# Editing a nanobody against a DUF2288 domain-containing protein

The target was a DUF2288 domain-containing protein from Thioalkalivibrio.

Target sequence: MSEPSDLPVEPPADPEAEIPIEEEAGPIRWSELMPHFARGVVIRVAPELDLIEVARAFRDDATHEVSAWLTSGQVARASDEDARRWTEADPVFTAIVAAPWVLAQERTTAH

Starting nanobody, numbered sequentially along the chain like the target: QVQLVESGGGLVQAGGSLRLSCAASGSFFGLYDMGWYRQAPGKQRELVAVITYNGRTNYADSVEGRSTISSDNAKNTVYLQLSSLKPEDTAVYYCNAFSALSPSGAGDLDYWGQGTQVTVSS

Structure prediction before any mutation:
């Protein structure tokens, strides 16, 4: 049993230590994200959204905000069409865990 | 986190039709695939139909051509329309919400309703 090496850092075991949510995000390639997609837990986050804001909304169960993003299509469970596209490109994402979900946003090369 | 309540079961004569409903409540309904299963007395629970979060459908051979699964995301509700009912369709029908096509037992992502009885008389 091994942890996936390319997932973002899990929350710390030390309850007195708080890690800023921004530091829980990290890069992952599609090829390393794909096993999580196969389990149905990958959430695609549109590039115009602030990934950290979305992660907070998921963790806080902010149903109003998340429902709005689902309705607009800015947040969605990754589809088979997404997976086909990503398999060809093998992009890098910024990803963060909001258990049981893995929120993933394609990185832009501009930064 | 998802709670599921089935309704619409009952007694119906062979050849008849029923529409089963599954009302979902809780967080983020639109992220889950939904399924209908059934279990007749003395038999294992079997898949009847699946609708994915993005609307694709699959049916068990035993009901293909006689059933339609659909969803109304505005009402957080999934429907199973059964027609041309036969006595062998008699079973408890269960709604299931899941995000992976893995077997039941994926714990955190596999929610079940309590079931609704369908009885088809000859």
């Amino acid at each position: 049993m091994s942890e996936p090496s390319d997932l973002p850092v899990e929350p710390p075991a030390d309850p007195e230590a708080e890690i800023p949510i921004e530091e829980e995000a990290g890069p992952i390639r599609w090829s390393e994200l794909m096993p999580h997609f196969a389990r149905g837990v990958v959430i695609r986050v549109a590039p115009e959204l602030d990934l950290i804001e979305v992660a907070r909304a998921f963790r806080d169960d902010a149903t109003h905000e998340v429902s709005a993003w689902l309705t607009s299509g800015q947040v969605a469970r990754a589809s088979d069409e997404d997976a086909r596209r990503w398999t060809e490109a093998d992009p890098v994402f910024t990803a963060i865990v909001a258990a049981p979900w893995v929120l993933a946003q394609e990185r832009t090369t501009a930064h | 986190q998802v709670q599921l309540v089935e309704s619409g079961g009952g007694l119906v004569q062979a050849g008849g039709s029923l529409r089963l409903s599954c009302a979902a409540s809780g967080s983020f309904f639109g992220l889950y695939d939904m399924g209908w299963y059934r279990q007749a007395p003395g038999k294992q629970r079997e898949l009847v139909a699946v609708i994915t979060y993005n609307g694709r459908t699959n049916y068990a051979d035993s009901v293909e051509g006689r059933s339609t699964i659909s969803s109304d995301n505005a009402k957080n509700t999934v429907y199973l329309q059964l027609s041309s009912l036969k006595p062998e369709d008699t079973a408890v029908y269960y709604c299931n919400a899941f995000s992976a096509l893995s077997p039941s037992g994926a714990g955190d992502l596999d929610y079940w309703g309590q079931g609704t009885q369908v009885t088809v008389s000859s």

All structures and outcomes described here came from computational prediction, and none from experiment.

## Step 1

Y to F at position 53 was predicted to tighten the binder's hold on the target, and this design became the baseline. The CDR2 tyrosine had hydrogen-bonded to the target's backbone at R77, A78 and S79. Phenylalanine lost those bonds but still lay against R77 and S79, while the binder's L109 gained contact with the target's W101. The ring apparently mattered more than its hydroxyl.

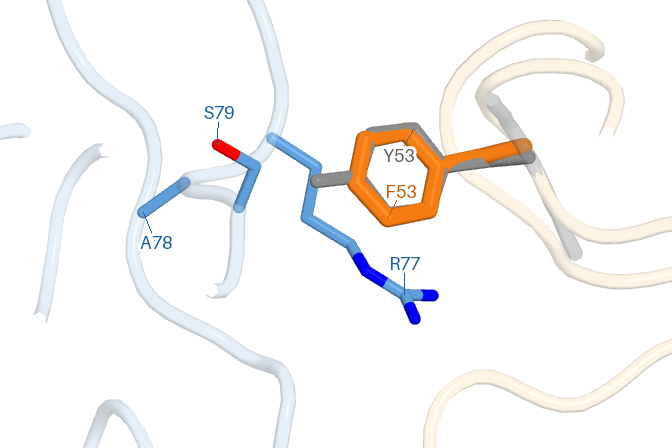
Y to F at position 53 beside the target's R77, A78 and S79, with the old side chain gray, the new one orange and target residues blue. Dashes in these pictures mark polar contacts in a single prediction; the discussion ignores those that don't recur across predictions.

## Step 2

The F to L substitution at position 28, in CDR1, reduced predicted affinity and was dropped. Leucine kept the phenylalanine's contacts with the target's F58 and V66 and added W101, and the binder's S99 gained a hydrogen bond to the target's G40 backbone. Extra contacts did not mean a better design: perhaps a flat ring fitted this hydrophobic patch more closely.

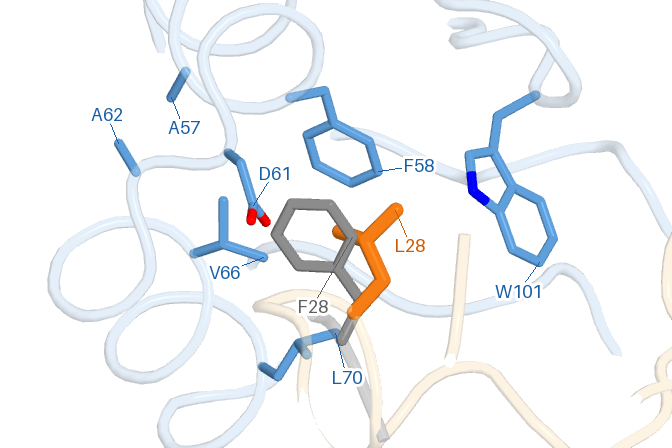
F to L at position 28, with target residues including F58, V66 and W101.

## Step 3

Under A to W at position 100, the modelled interface became much weaker, and the baseline stood. This CDR3 alanine had only grazed the target's R39. With tryptophan, the binder could not be placed reliably, which may mean there was no room for a large ring.

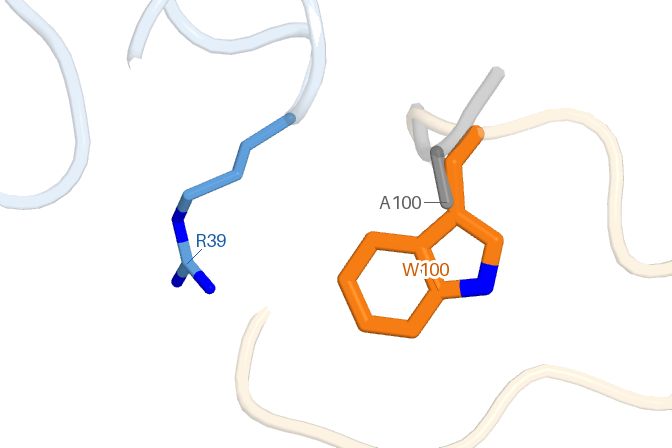
A to W at position 100, with the target's R39.

## Step 4

D to G at position 33 left the predicted hold far looser and was discarded. The CDR1 aspartate had formed a salt bridge with the target's R77. Glycine has no side chain to pair with an arginine, and no dependable binding arrangement emerged, suggesting that the bridge anchored the binder.

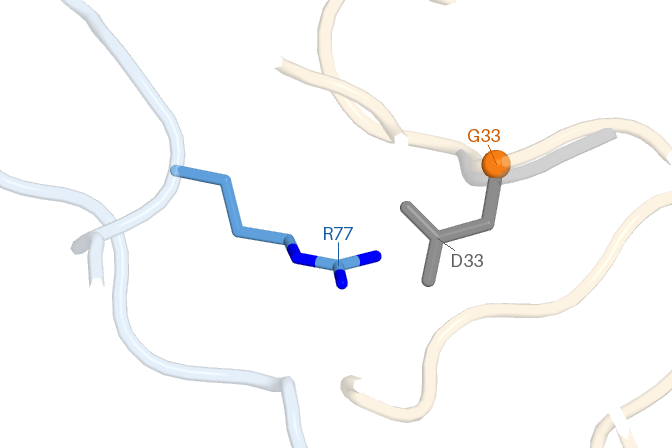
D to G at position 33, with the variant laid onto the earlier design's pose beside the target's R77.

## Step 5

The D to N substitution at position 33 sharply reduced predicted affinity and was also discarded. Again the binder's placement was uncertain. Asparagine is about the size of aspartate and can hydrogen-bond, but it is neutral, so the target's R77 probably needed the negative charge itself.

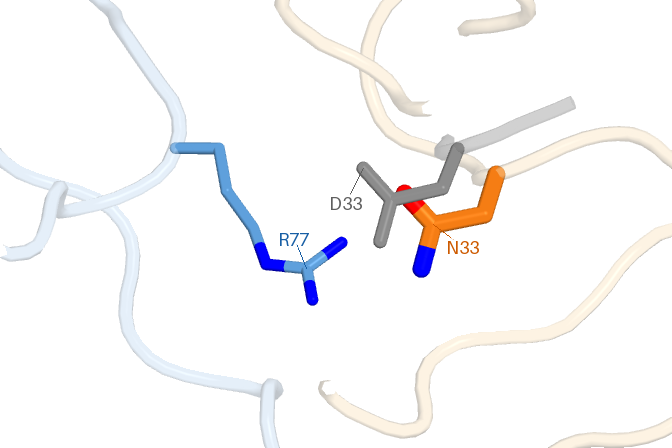
D to N at position 33, with the target's R77.

## Step 6

Under A to L at position 100, the computed interface became much weaker, so alanine stayed. Its light contact with the target's R39 gave way to a complex that could not be modelled with confidence. Since leucine fared like tryptophan, even moderate bulk seemed too much here.

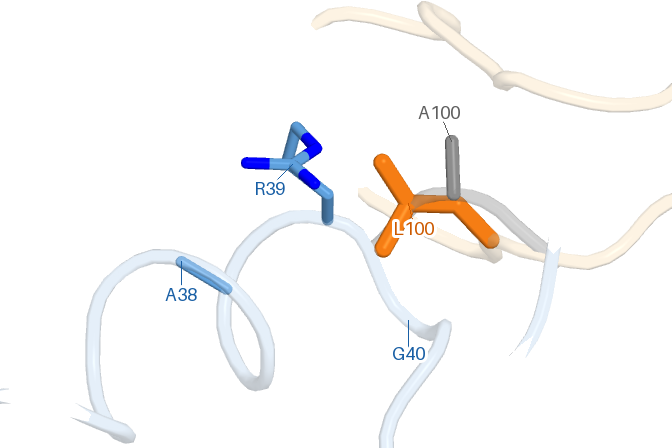
A to L at position 100, with the target's A38, R39 and G40.

## Step 7

Y to I at position 32 greatly loosened the predicted hold and was not kept. The CDR1 tyrosine had rested against the target's W101, and isoleucine yielded no trustworthy pose. A shorter, branched side chain probably could not replace the broad surface that one aromatic ring offers another.

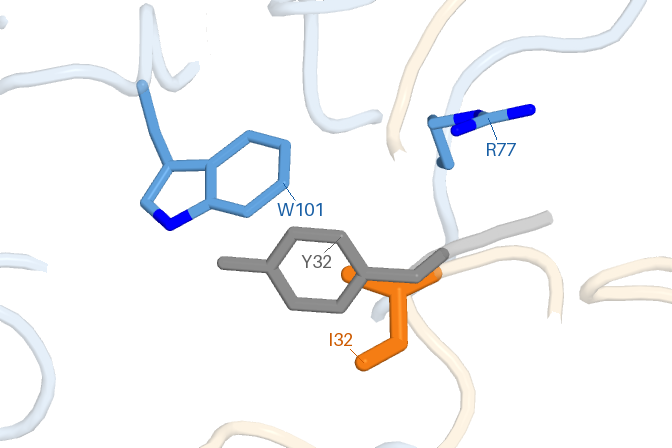
Y to I at position 32, with the target's R77 and W101.

## Step 8

The D to W substitution at position 108, in CDR3, was roughly neutral for predicted affinity, so the baseline stood. A salt bridge with the target's R39 became a packing contact with the same arginine.

The binder's S99 left the target's W101, touched G40 and hydrogen-bonded to the R39 backbone. The binder's L109 reached the target's V41, and its S27 lost a hydrogen bond to D61. Gains and losses may have cancelled, making this salt bridge look replaceable.

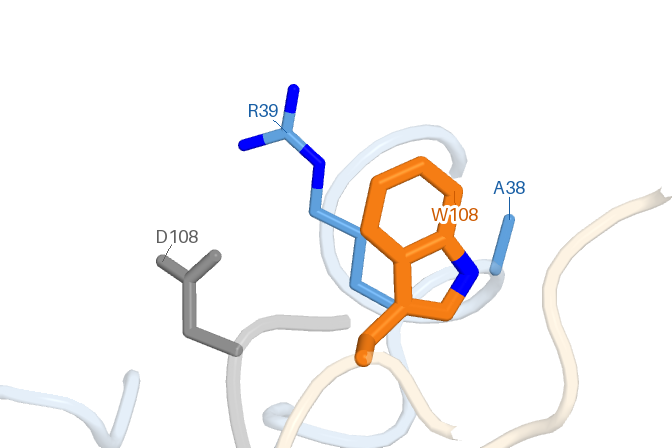
D to W at position 108, with the old binder laid onto the new pose beside the target's A38 and R39.

## Step 9

Under L to Y at position 109, the predicted interface became weaker, and leucine was retained. This CDR3 residue had nestled against the target's P100 and W101, whereas tyrosine reached only P100. The longer, more rigid side chain may have been unable to settle against both.

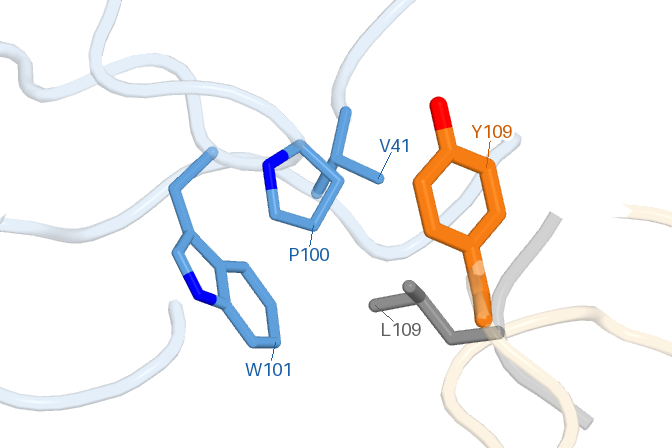
L to Y at position 109, with the target's V41, P100 and W101.

## Step 10

S to Y at position 27 loosened the modelled hold and was dropped. The CDR1 serine had hydrogen-bonded to the target's D61 and T63. Tyrosine merely leaned on them, and the binder's S99 lost contact with the target's W101. These polar target residues seemed better served by a small hydrogen-bonding partner.

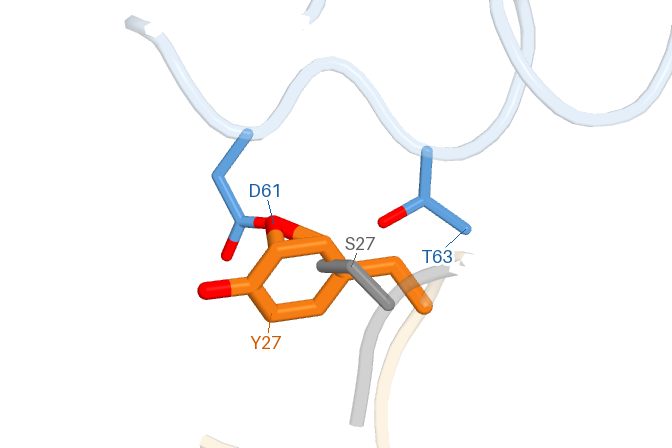
S to Y at position 27, with the target's D61 and T63.

## Step 11

The F to L substitution at position 53 reduced predicted affinity, so phenylalanine stayed. Leucine kept contact with the target's R77 but lost S79. Both tyrosine and phenylalanine had spanned the two, suggesting that this site rewarded the reach of a ring as well as hydrophobicity.

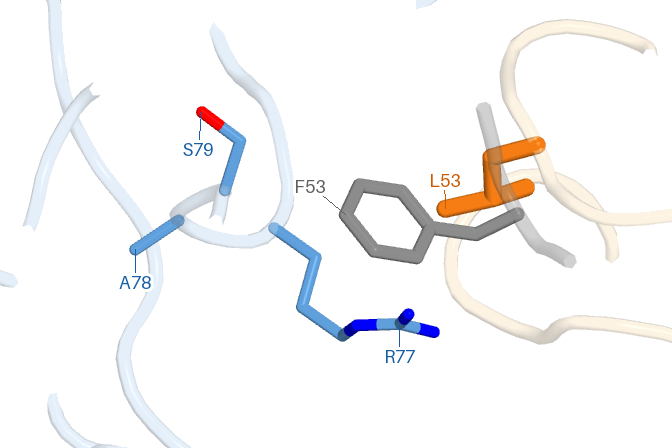
F to L at position 53, with the target's R77, A78 and S79.

## Step 12

Under G to Y at position 30, the computed interface became far weaker, and the edit was set aside. The CDR1 glycine had just brushed the target's L70, and tyrosine left the binder without a well-defined placement. The ring may have crowded the target's helix, or the loop may have needed glycine's backbone freedom.

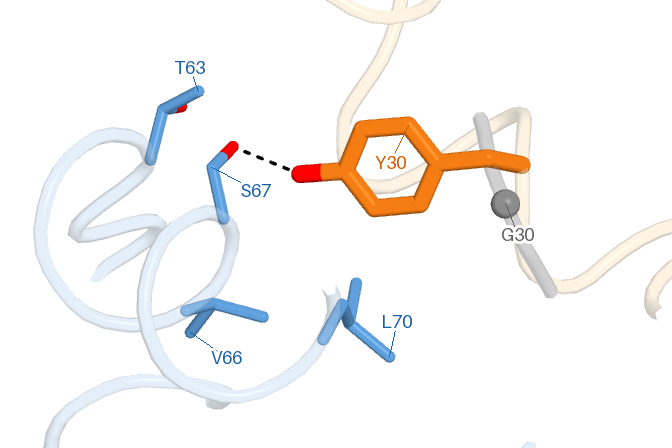
G to Y at position 30, with the target's T63, V66, S67 and L70.

## Step 13

N to R at position 54 left the predicted hold much looser and was not adopted. This CDR2 asparagine had made only marginal contact with the target's S79, and arginine gave no reliable model of the complex. Length or positive charge may have been responsible, but so faint a contact did not explain the result.

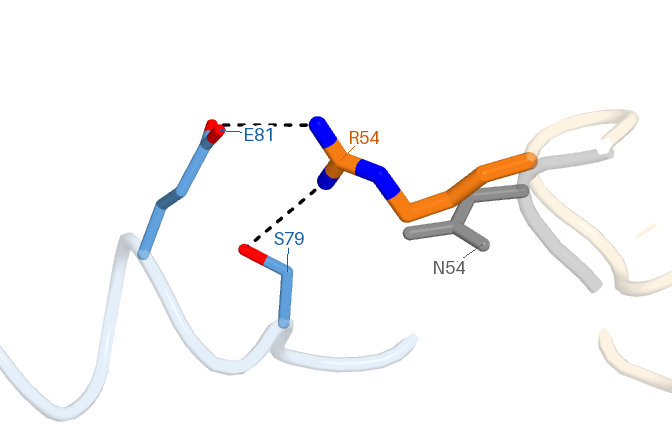
N to R at position 54, with the target's S79 and E81.

## Step 14

The F to I substitution at position 29, in CDR1, enhanced predicted affinity and joined F53 in the baseline. Neither side chain touched the target consistently, so the effect was probably indirect, perhaps through the shape of the loop.

The binder's F28 gained contact with the target's D61 and T63, and its F53 with A78. Meanwhile, the binder's S27 lost its hydrogen bond to the target's D61, and its S99 lost contact with W101.

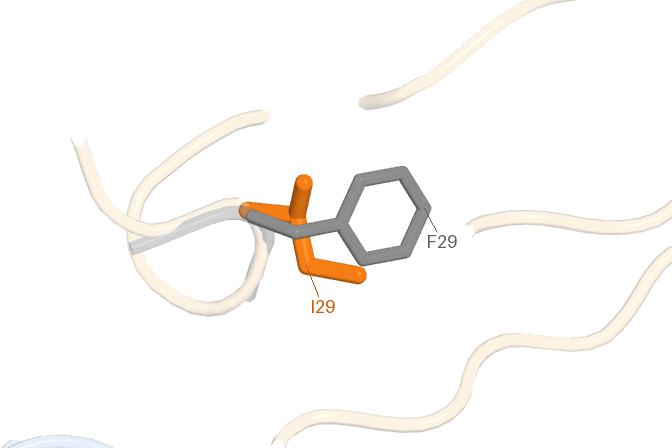
F to I at position 29, with no target residue close enough to be drawn.

## Step 15

Under G to H at position 26, the modelled interface became neither clearly stronger nor weaker, and glycine stayed. Both residues only skimmed the target's D61. This CDR1 position probably lay at the rim, where a side chain could be added without contributing much.

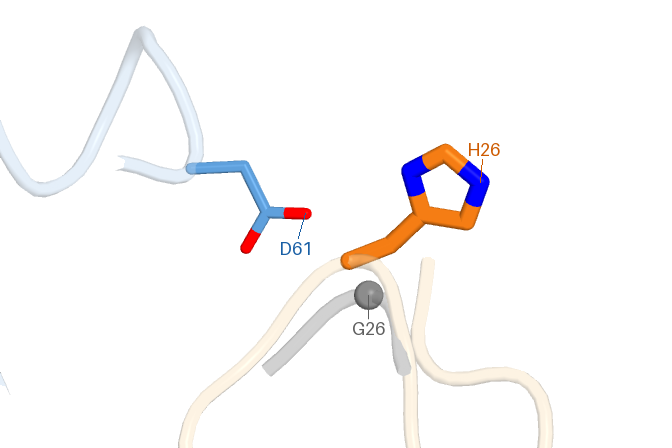
G to H at position 26, with the target's D61.

## Step 16

S to W at position 99 made the predicted hold far looser and was discarded. In the baseline, this CDR3 serine hydrogen-bonded to the target's R77 and G40 backbone, and tryptophan pressed against both instead. The binder's G26 gained a backbone hydrogen bond to the target's D61, while its F53 lost A78. The large ring may have fitted poorly and shifted the binder.

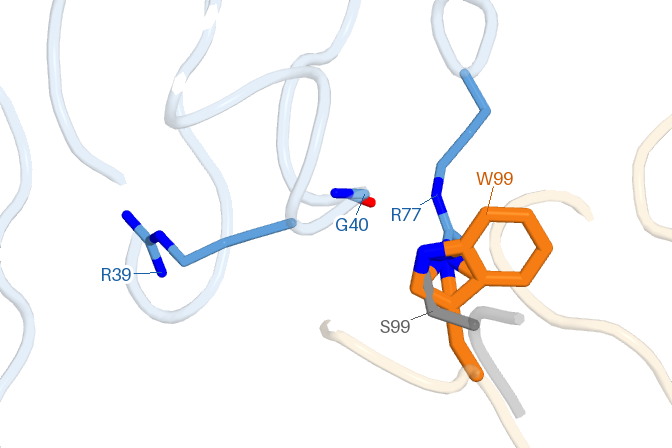
S to W at position 99, with the target's R39, G40 and R77.

## Step 17

The S to I substitution at position 99 greatly enhanced predicted affinity and was carried into the baseline. Like tryptophan, isoleucine traded the serine's hydrogen bonds for packing against the target's G40 and R77, and the binder's G26 gained its backbone bond to D61.

However, isoleucine also reached the target's W101, and the binder's F53 did not lose A78. The hydrogen bonds thus appeared dispensable, provided that a compact hydrophobic side chain filled the space.

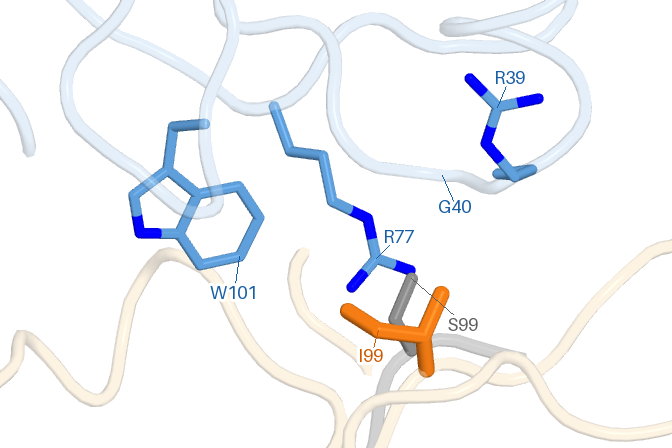
S to I at position 99, with the target's R39, G40, R77 and W101.

## Step 18

Under F to V at position 28, the predicted interface became weaker, so the baseline stood. Phenylalanine had touched the target's F58, D61, T63 and V66. Valine lost F58 and D61 and picked up S67 and L70. The binder's G26 lost its bond to the target's D61, and its L31 lost I43, suggesting that the ring had helped seat the whole loop.

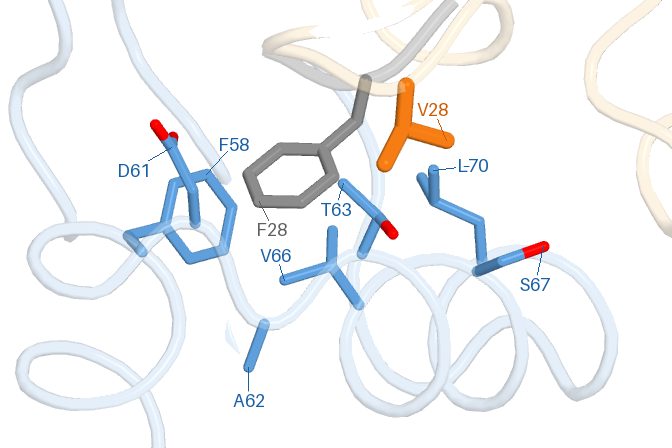
F to V at position 28, with target residues including F58, D61, T63, V66, S67 and L70.

## Step 19

F to I at position 28 left the computed hold far looser and was dropped. Isoleucine kept only the target's T63 and V66. The binder's G26 and L31 suffered the same losses as with valine, although its framework N73 gained a backbone hydrogen bond to the target's S67.

The contacts did not clearly explain why isoleucine fared worse than valine. Still, every aliphatic replacement tried had fallen short, pointing to a preference for an aromatic ring.

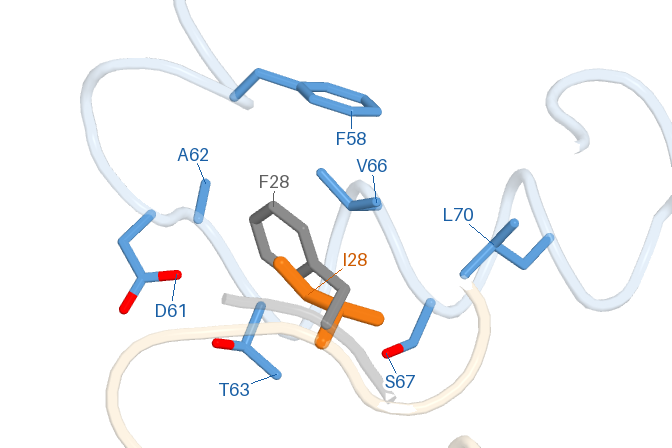
F to I at position 28, with target residues including F58, T63, V66 and S67.

## The best design

The best design came from step 17 and carried Y to F at position 53, F to I at position 29 and S to I at position 99. It was predicted to bind far better than the starting nanobody, with a confidently modelled interface.

Final sequence: QVQLVESGGGLVQAGGSLRLSCAASGSFIGLYDMGWYRQAPGKQRELVAVITFNGRTNYADSVEGRSTISSDNAKNTVYLQLSSLKPEDTAVYYCNAFIALSPSGAGDLDYWGQGTQVTVSS

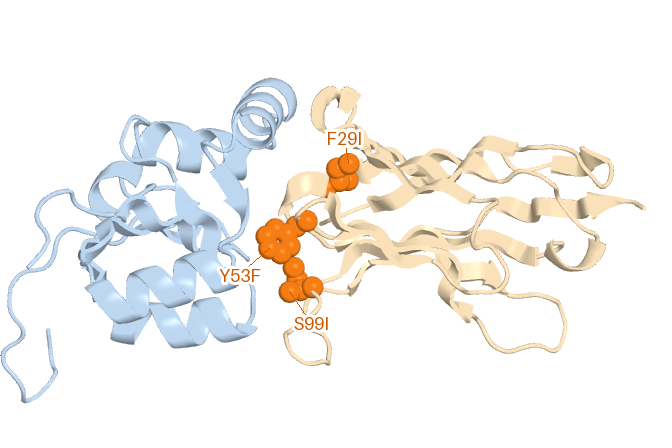
The whole final complex, with the target pale blue, the binder pale orange and side chains that differ from the start as orange spheres.

## What the target wanted from a binder

Around the target's R77, the predictions favored a negative charge at binder position 33, a phenylalanine ring at 53 and a compact hydrophobe at 99. Around the target's W101, they favored that same isoleucine at 99, tyrosine at 32 and leucine at 109. Against the target's F58 and V66, they favored phenylalanine at 28, supported indirectly by isoleucine at 29. The binder's L31, never edited, linked these regions by touching the target's I43, F58, L70 and W101 and bonding to R77 through its backbone.

The predictions argued against removing the charge at binder position 33, replacing the rings at 28, 32 or 53 with aliphatic side chains, or putting large rings at 99 or 109. They also favored keeping the small residues at 27, 30 and 100 and avoiding arginine at 54. Positions 26 and 108 tolerated the edits tried, but light contact with the target was no guarantee of room to grow.